Scientist: The starting design is a nanobody against an antibiotic biosynthesis monooxygenase from Bacillales, possibly a single domain of that protein.

The target sequence is MFVKIYQYRIQPNKEEEYLEIQEKAAAIYAKHIDLKSVHIIYNANHSKWIQITWFKDEESYNRGIKLVNKEIERKKDLWQAFQSVLESRN

The nanobody, numbered sequentially along its chain, is QVKLEESGGGLVQAGGSLRLSCAASGRTSSIYMMGWFRQTPGKERELVAAINSDGSSIHYADSVKGRFTISRDNAKSTVYLQMNSLKPEDTAVYYCAAKDDWILFDYWGPGTQVTVSS

How does it sit on the target?

Colleague: It has no reliable placement. Every structure and outcome we discuss is computed, and none is measured.

Scientist: The first step is nanobody Ser30 to His, in CDR1. What happens?

Colleague: It ranks about level with the start, which remains the baseline. His30 lies against the target's Asn62 and Lys66, but that contact brings no clear gain.

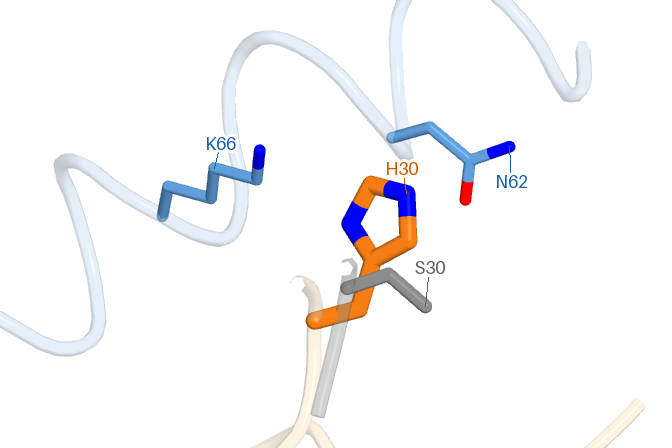
Ser30 to His beside target Asn62 and Lys66, with the old side chain gray, the new one orange and target residues blue. The close-ups each come from a single predicted structure, whose polar contacts are dashed; only those that persist from model to model count as bonds in the text.

Scientist: What about Ser30 to Tyr and Tyr32 to Phe in CDR1, Ser57 to Tyr in CDR2, and Asp100 to Ser in CDR3?

Colleague: Predicted affinity rises, and this becomes the baseline. The nanobody now has a defined pose. Tyr30 rests against the target's Asn62 and Lys66, Phe32 against Asn69, Ile72, Glu73 and Trp79, and Tyr57 against Trp79 and Gln80. The Ser100 backbone hydrogen-bonds to Asn69. Aromatic rings plausibly cover this helical surface well, though this step can't apportion the credit.

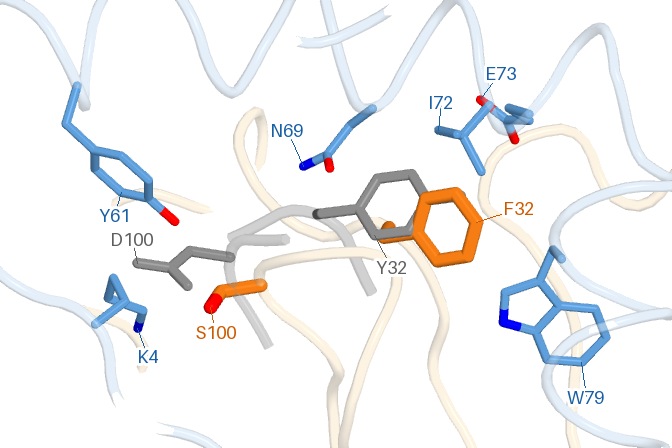
Tyr32 to Phe and Asp100 to Ser, with target Lys4, Asn69, Ile72, Glu73 and Trp79.

Scientist: And Trp102 to Met, in CDR3?

Colleague: That is disfavored by the calculation, and the pose becomes uncertain. Trp102 nestles among the target's Ile21, Ala25, Tyr29, Ile72, Trp79 and Phe82, and hydrogen-bonds to Tyr29. Methionine is hydrophobic too, but probably can't replace the broad ring and its hydrogen-bond donor.

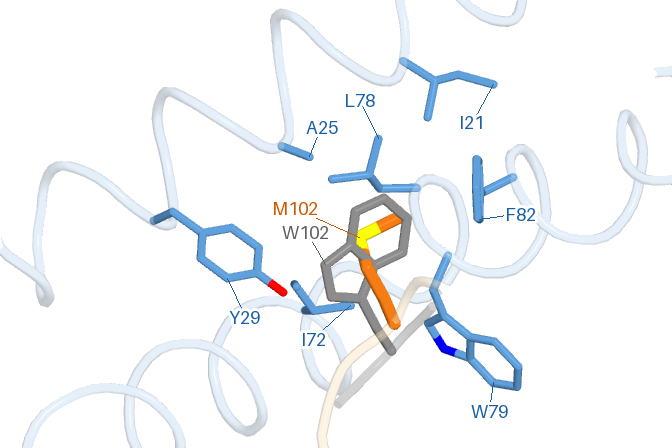
Trp102 to Met among target Ile21, Ala25, Tyr29, Ile72, Trp79 and Phe82.

Scientist: Suppose we combine Ser29 to Asp, Tyr30 to Arg, Asp101 to Ser and Ile103 to Phe.

Colleague: The design ranks far lower, with no dependable placement. In the baseline, Ser29 only grazes the target's Lys66, beside Tyr30. In CDR3, Asp101 hydrogen-bonds to the target's Tyr6 and touches Ile65, while Ile103 fits against Tyr6 and Phe82. Losing the carboxylate or crowding that space with a ring could each be costly.

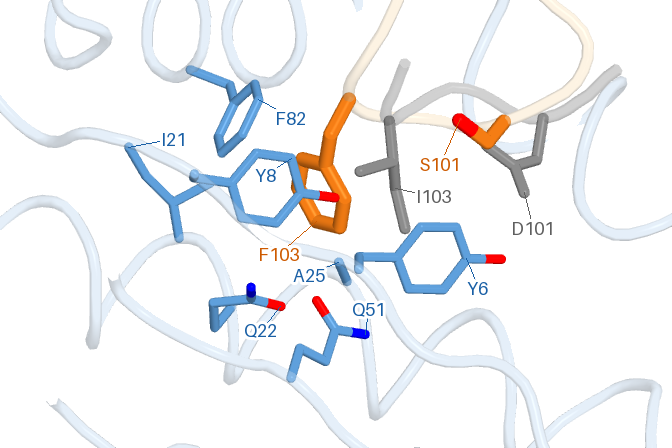
Ile103 to Phe and Asp101 to Ser near target Tyr6, Tyr8 and Phe82.

Scientist: How does Lys99 to Ile, in CDR3, fare?

Colleague: It ranks worse and loses its defined pose. Lys99 only brushes the target's Trp79, Gln83 and Asn90, so contacts explain little. Isoleucine's branching near the backbone may suit the loop poorly.

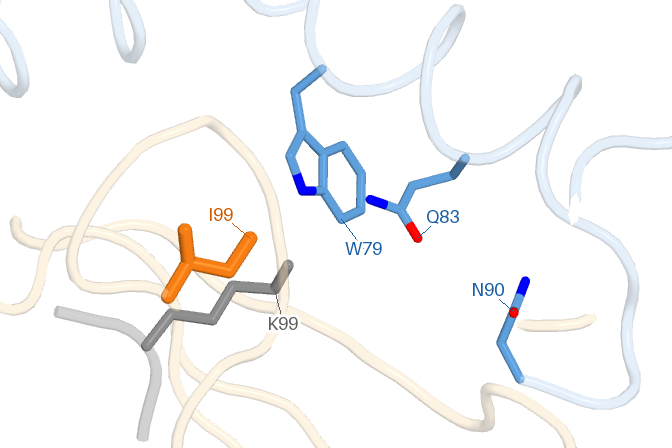
Lys99 to Ile near target Trp79, Gln83 and Asn90.

Scientist: Take Tyr30 to Glu, Phe32 to Tyr, Ser56 to Glu and Leu104 to Tyr together.

Colleague: Predicted affinity falls sharply, and no clear pose remains. The changes affect both CDR1 rings on the target's helical face, Ser56 at the fringe near Lys76, and Leu104 against Tyr6 and Asn90. Added charge or extra bulk at 104 might be responsible, but neither is isolated.

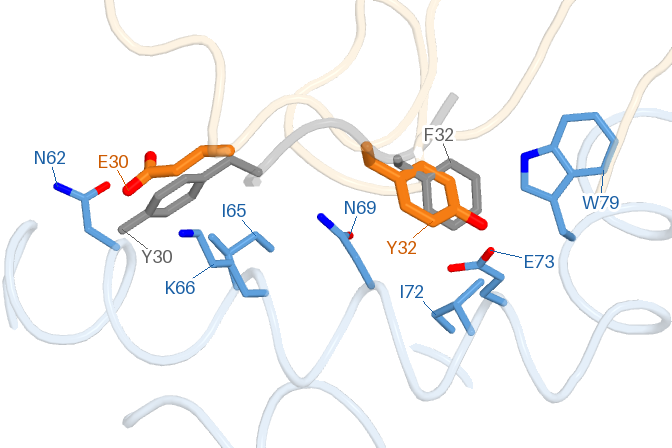
Phe32 to Tyr and Tyr30 to Glu, with target Asn62, Lys66, Asn69, Glu73 and Trp79.

Scientist: What does Tyr30 to Arg do alone?

Colleague: The ranking is essentially unchanged, so Tyr30 stays. Arginine keeps the contacts with the target's Asn62 and Lys66, reaches Ile65, and hydrogen-bonds to Asn62 and, through its backbone, Asn69. Its long chain apparently serves as well as the ring. It is therefore unlikely to explain, by itself, the earlier drop in which it took part.

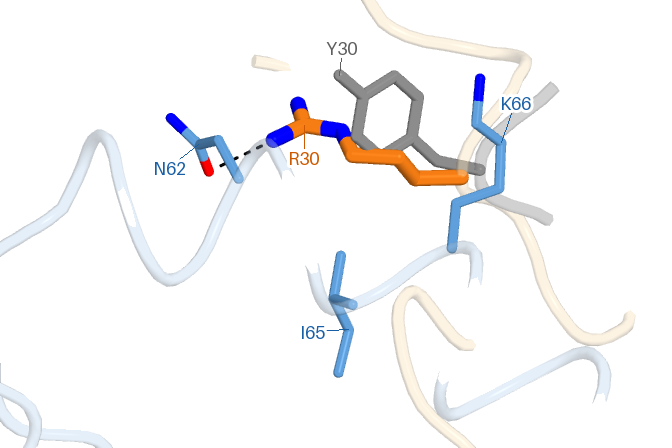
Tyr30 to Arg beside target Asn62, Ile65 and Lys66.

Scientist: And Arg27 to Ala, also in CDR1?

Colleague: Predicted affinity holds about steady, and the baseline keeps Arg27. The arginine just skims the target's Asn62, and alanine makes no lasting contact, so there seems little to lose here.

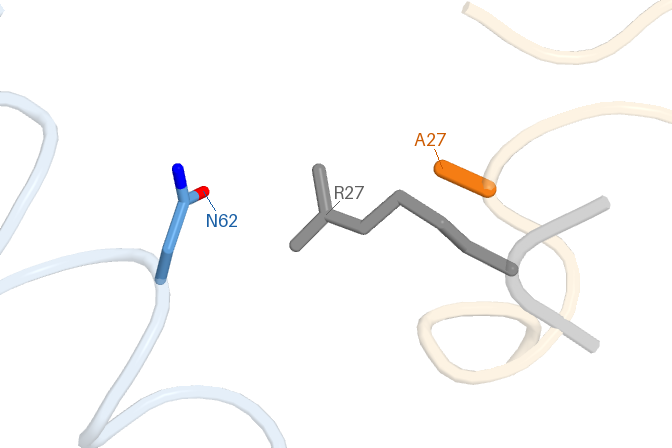
Arg27 to Ala near target Asn62.

Scientist: What about Ser100 to Asp, restoring the starting residue?

Colleague: That is predicted to destabilize the complex, and the placement becomes unreliable. This suggests serine contributed to the earlier gain. Its hydrogen bond to the target's Asn69 uses the backbone, which aspartate also has, so the contact doesn't explain the loss. A carboxylate held so close to the loop may sit awkwardly.

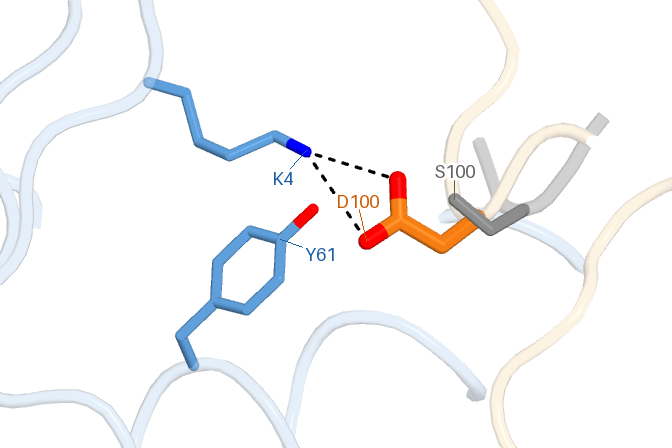
Ser100 to Asp near target Lys4 and Tyr61.

Scientist: Next come Phe32 to Tyr, Ser53 to Asp, Leu104 to Ile and Asp106 to Glu.

Colleague: This set is favored by the calculation and becomes the baseline. Tyr32 gives up contact with the target's Ile72 and Trp79 but hydrogen-bonds to Glu73. In CDR2, Asp53 trades serine's hydrogen bonds to Glu73 for a salt bridge with Lys70, although it sits near Glu73's like charge. Neighboring Asp54 also pairs with Lys70.

In CDR3, Ile104 adds the target's Tyr8 to leucine's contacts, and Glu106 forms a salt bridge with Lys4, which aspartate hardly reached. Better charge pairing is a plausible reason, but the credit belongs to the group.

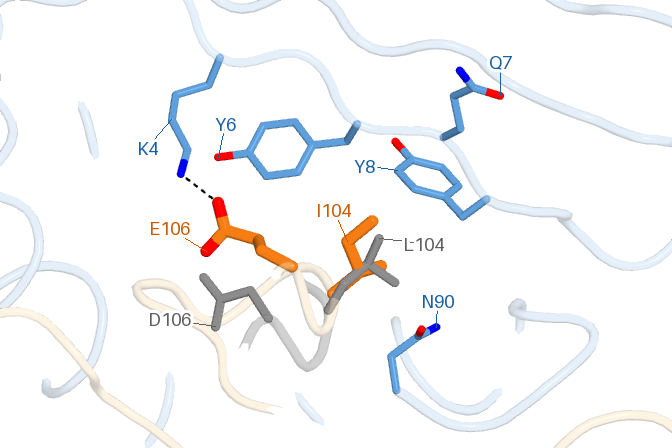
Leu104 to Ile and Asp106 to Glu, with target Lys4, Tyr6, Tyr8 and Asn90.

Scientist: How about Tyr30 to Ser, Tyr32 to Ser, Asp53 to Ala and Phe105 to Leu?

Colleague: It ranks far worse, and the pose is unresolved. These changes remove the rings against the target's Asn62, Asn69 and Glu73, along with Asp53's salt bridge to Lys70. Phe105 has only a glancing contact with Asn90. The combined loss of surface coverage and charge pairing probably matters.

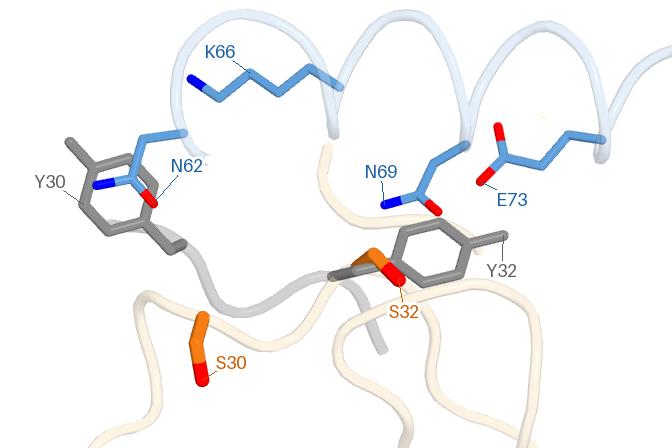
Tyr32 to Ser and Tyr30 to Ser, with target Asn62, Lys66, Asn69 and Glu73.

Scientist: And Ser100 to Glu?

Colleague: The substitution is predicted to stabilize the complex, so it joins the baseline. Serine's hydrogen bond to the target's Lys4 becomes a salt bridge, and the backbone bond to Asn69 persists. Elsewhere, nanobody Arg27, Met33 and His59 gain contacts with Asn62, Trp79 and Arg89, respectively. Aspartate was disfavored here in an earlier baseline, so glutamate's extra carbon may be what places the charge properly.

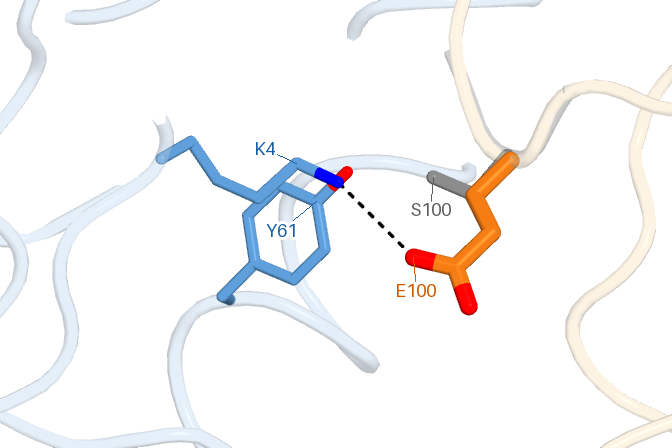
Ser100 to Glu near target Lys4 and Tyr61.

Scientist: What comes of Tyr30 to Ile?

Colleague: Predicted affinity falls. Tyrosine lies along the target's Asn62 and Lys66, whereas isoleucine scarcely reaches Asn62. Distant contacts with Arg89 and Asn90 also disappear. Since arginine was tolerated, this position seems to need reach more than hydrophobicity.

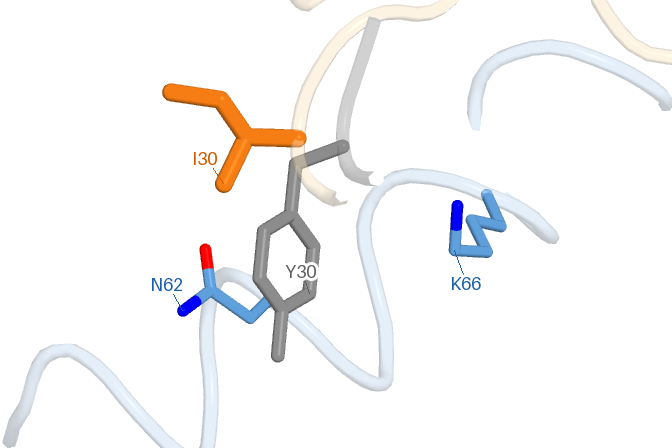
Tyr30 to Ile beside target Asn62 and Lys66.

Scientist: What about Lys99 to Ala?

Colleague: It ranks higher and is carried forward. Lysine's hydrogen bond to the backbone of the target's Asn90 goes, and alanine has no consistent partner. However, nanobody Leu47 and Ala50 now meet Trp79, and Tyr57 meets Glu73, while some contacts with Arg89 and Asn62 are lost. A small residue may let the nanobody settle against Trp79, which the bulkier isoleucine presumably would not allow.

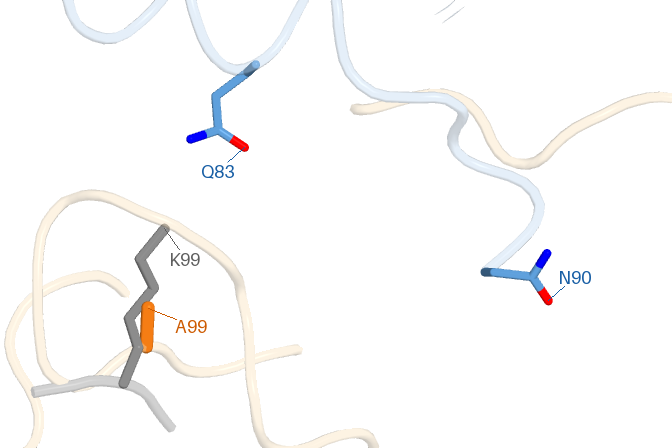
Lys99 to Ala near target Gln83 and Asn90.

Scientist: Consider Tyr32 to Arg, Tyr57 to Arg, Asp101 to Ser and Phe105 to Ile.

Colleague: The calculation strongly disfavors them and finds no trustworthy pose. In the baseline, Tyr32 hydrogen-bonds to the target's Glu73, Tyr57 covers Glu73 and Trp79, and Phe105 also leans on Trp79. Asp101 hydrogen-bonds to Tyr6 and Tyr61. Arginine might seem a match for Glu73, but the target's Lys70 is nearby, and much aromatic contact is removed at once. No single cause can be picked out.

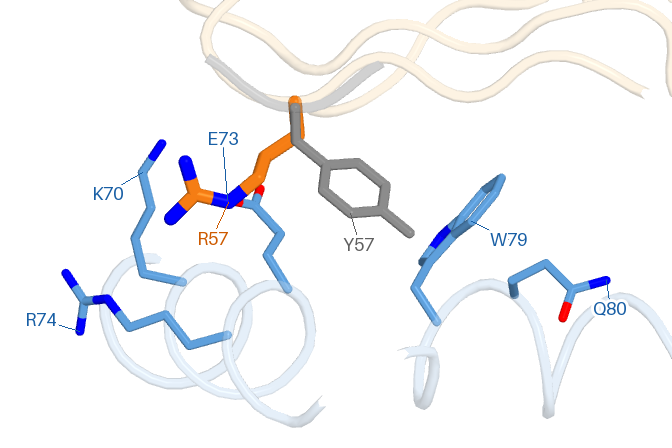
Tyr57 to Arg, overlaid on the earlier design's pose, with target Lys70, Glu73, Arg74, Trp79 and Gln80.

Scientist: And Tyr32 to Ser by itself?

Colleague: That ranks lower. Serine hydrogen-bonds to the target's Asn69, and nanobody Met33 picks up contact with Glu73. These apparently don't make up for tyrosine's ring against Asn69 and its hydrogen bond to Glu73.

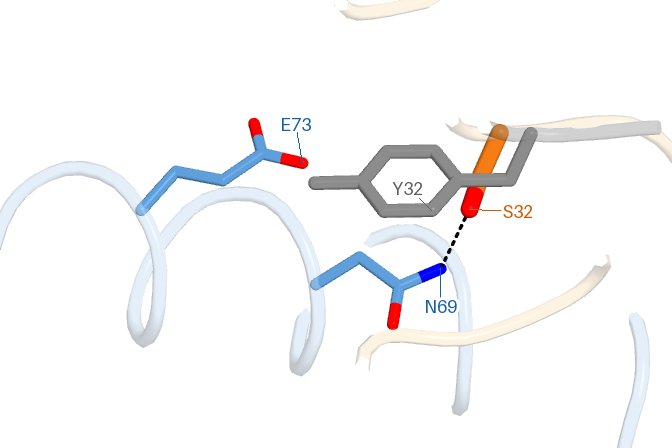
Tyr32 to Ser beside target Asn69 and Glu73.

Scientist: What does Ser29 to Asp do alone?

Colleague: It leaves predicted affinity about the same, and Ser29 stays. Neither residue keeps a contact with the target, so the added charge probably faces solvent.

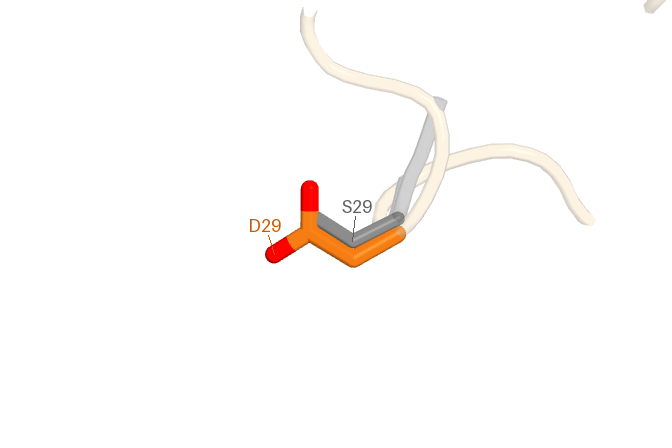
Ser29 to Asp, with no target residue close enough to draw.

Scientist: How do Arg27 to Pro, Tyr32 to Arg, Asp101 to Thr and Glu106 to Gly fare?

Colleague: They are predicted to destabilize the complex greatly, leaving its arrangement uncertain. Arg27 by now forms a salt bridge with the target's Glu58, which proline cannot make. Tyr32's bond to Glu73 and Asp101's carboxylate at Tyr6 and Tyr61 also go, while Glu106 has only light contact with Lys4 and Tyr6. Every set replacing Asp101 ranks far lower, which is suggestive, though it is never changed alone.

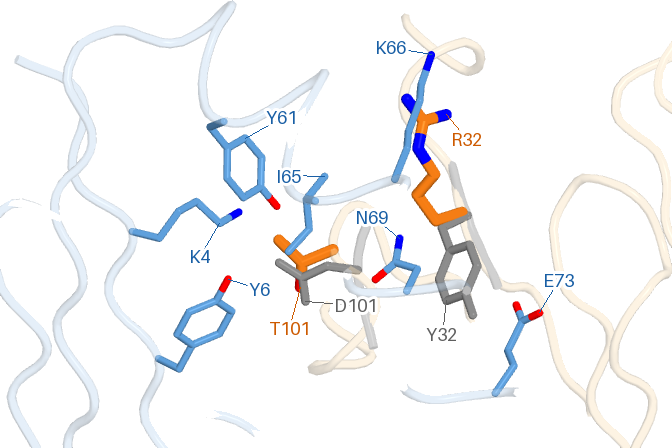
Asp101 to Thr and Tyr32 to Arg, overlaid on the earlier design's pose, with target Tyr6, Tyr61, Ile65, Asn69 and Glu73.

Scientist: Which design is best overall?

Colleague: The baseline reached with Lys99 to Ala. It ranks far better than the start and has a confident predicted interface. It carries Tyr30, Asp53, Tyr57, Ala99, Glu100, Ile104 and Glu106, with position 32 back at tyrosine.

Its sequence is QVKLEESGGGLVQAGGSLRLSCAASGRTSYIYMMGWFRQTPGKERELVAAINDDGSYIHYADSVKGRFTISRDNAKSTVYLQMNSLKPEDTAVYYCAAAEDWIIFEYWGPGTQVTVSS

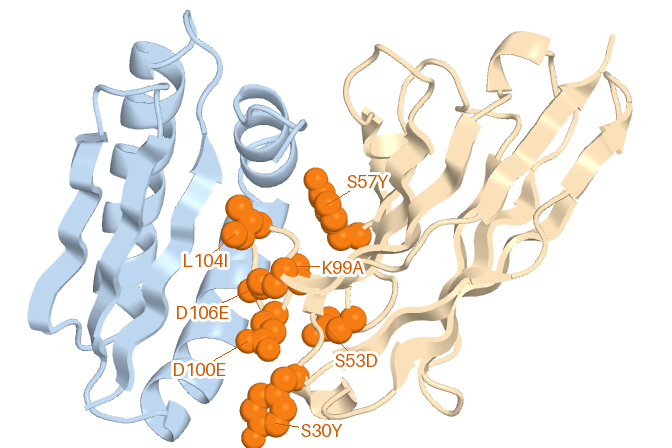
The whole final complex, with the target pale blue, the nanobody pale orange and side chains that differ from the start as orange spheres.

Scientist: So what does this target want from a binder?

Colleague: The predictions favor a CDR3 that spans its helices and strands. Nanobody Trp102 fills the pocket around the target's Ala25, Tyr29, Ile72 and Phe82. Asp101 hydrogen-bonds to Tyr6 and Tyr61, and isoleucines at 103 and 104 cover Tyr6 and Tyr8.

Around that core, they favor a long side chain at 30, an aromatic ring at 32 and a small residue at 99. The target's lysines take acidic partners, with Glu100 at Lys4 and Asp53 and Asp54 at Lys70, while Tyr57 and Phe105 help enclose its Trp79. Support for the residues at 53, 57, 101 and 103 to 105 comes only from contacts and grouped substitutions, and for Asp54 from contacts alone.

The substitutions to avoid, by these predictions, are methionine at 102, isoleucine at 30 or 99, serine at 32 and aspartate at 100.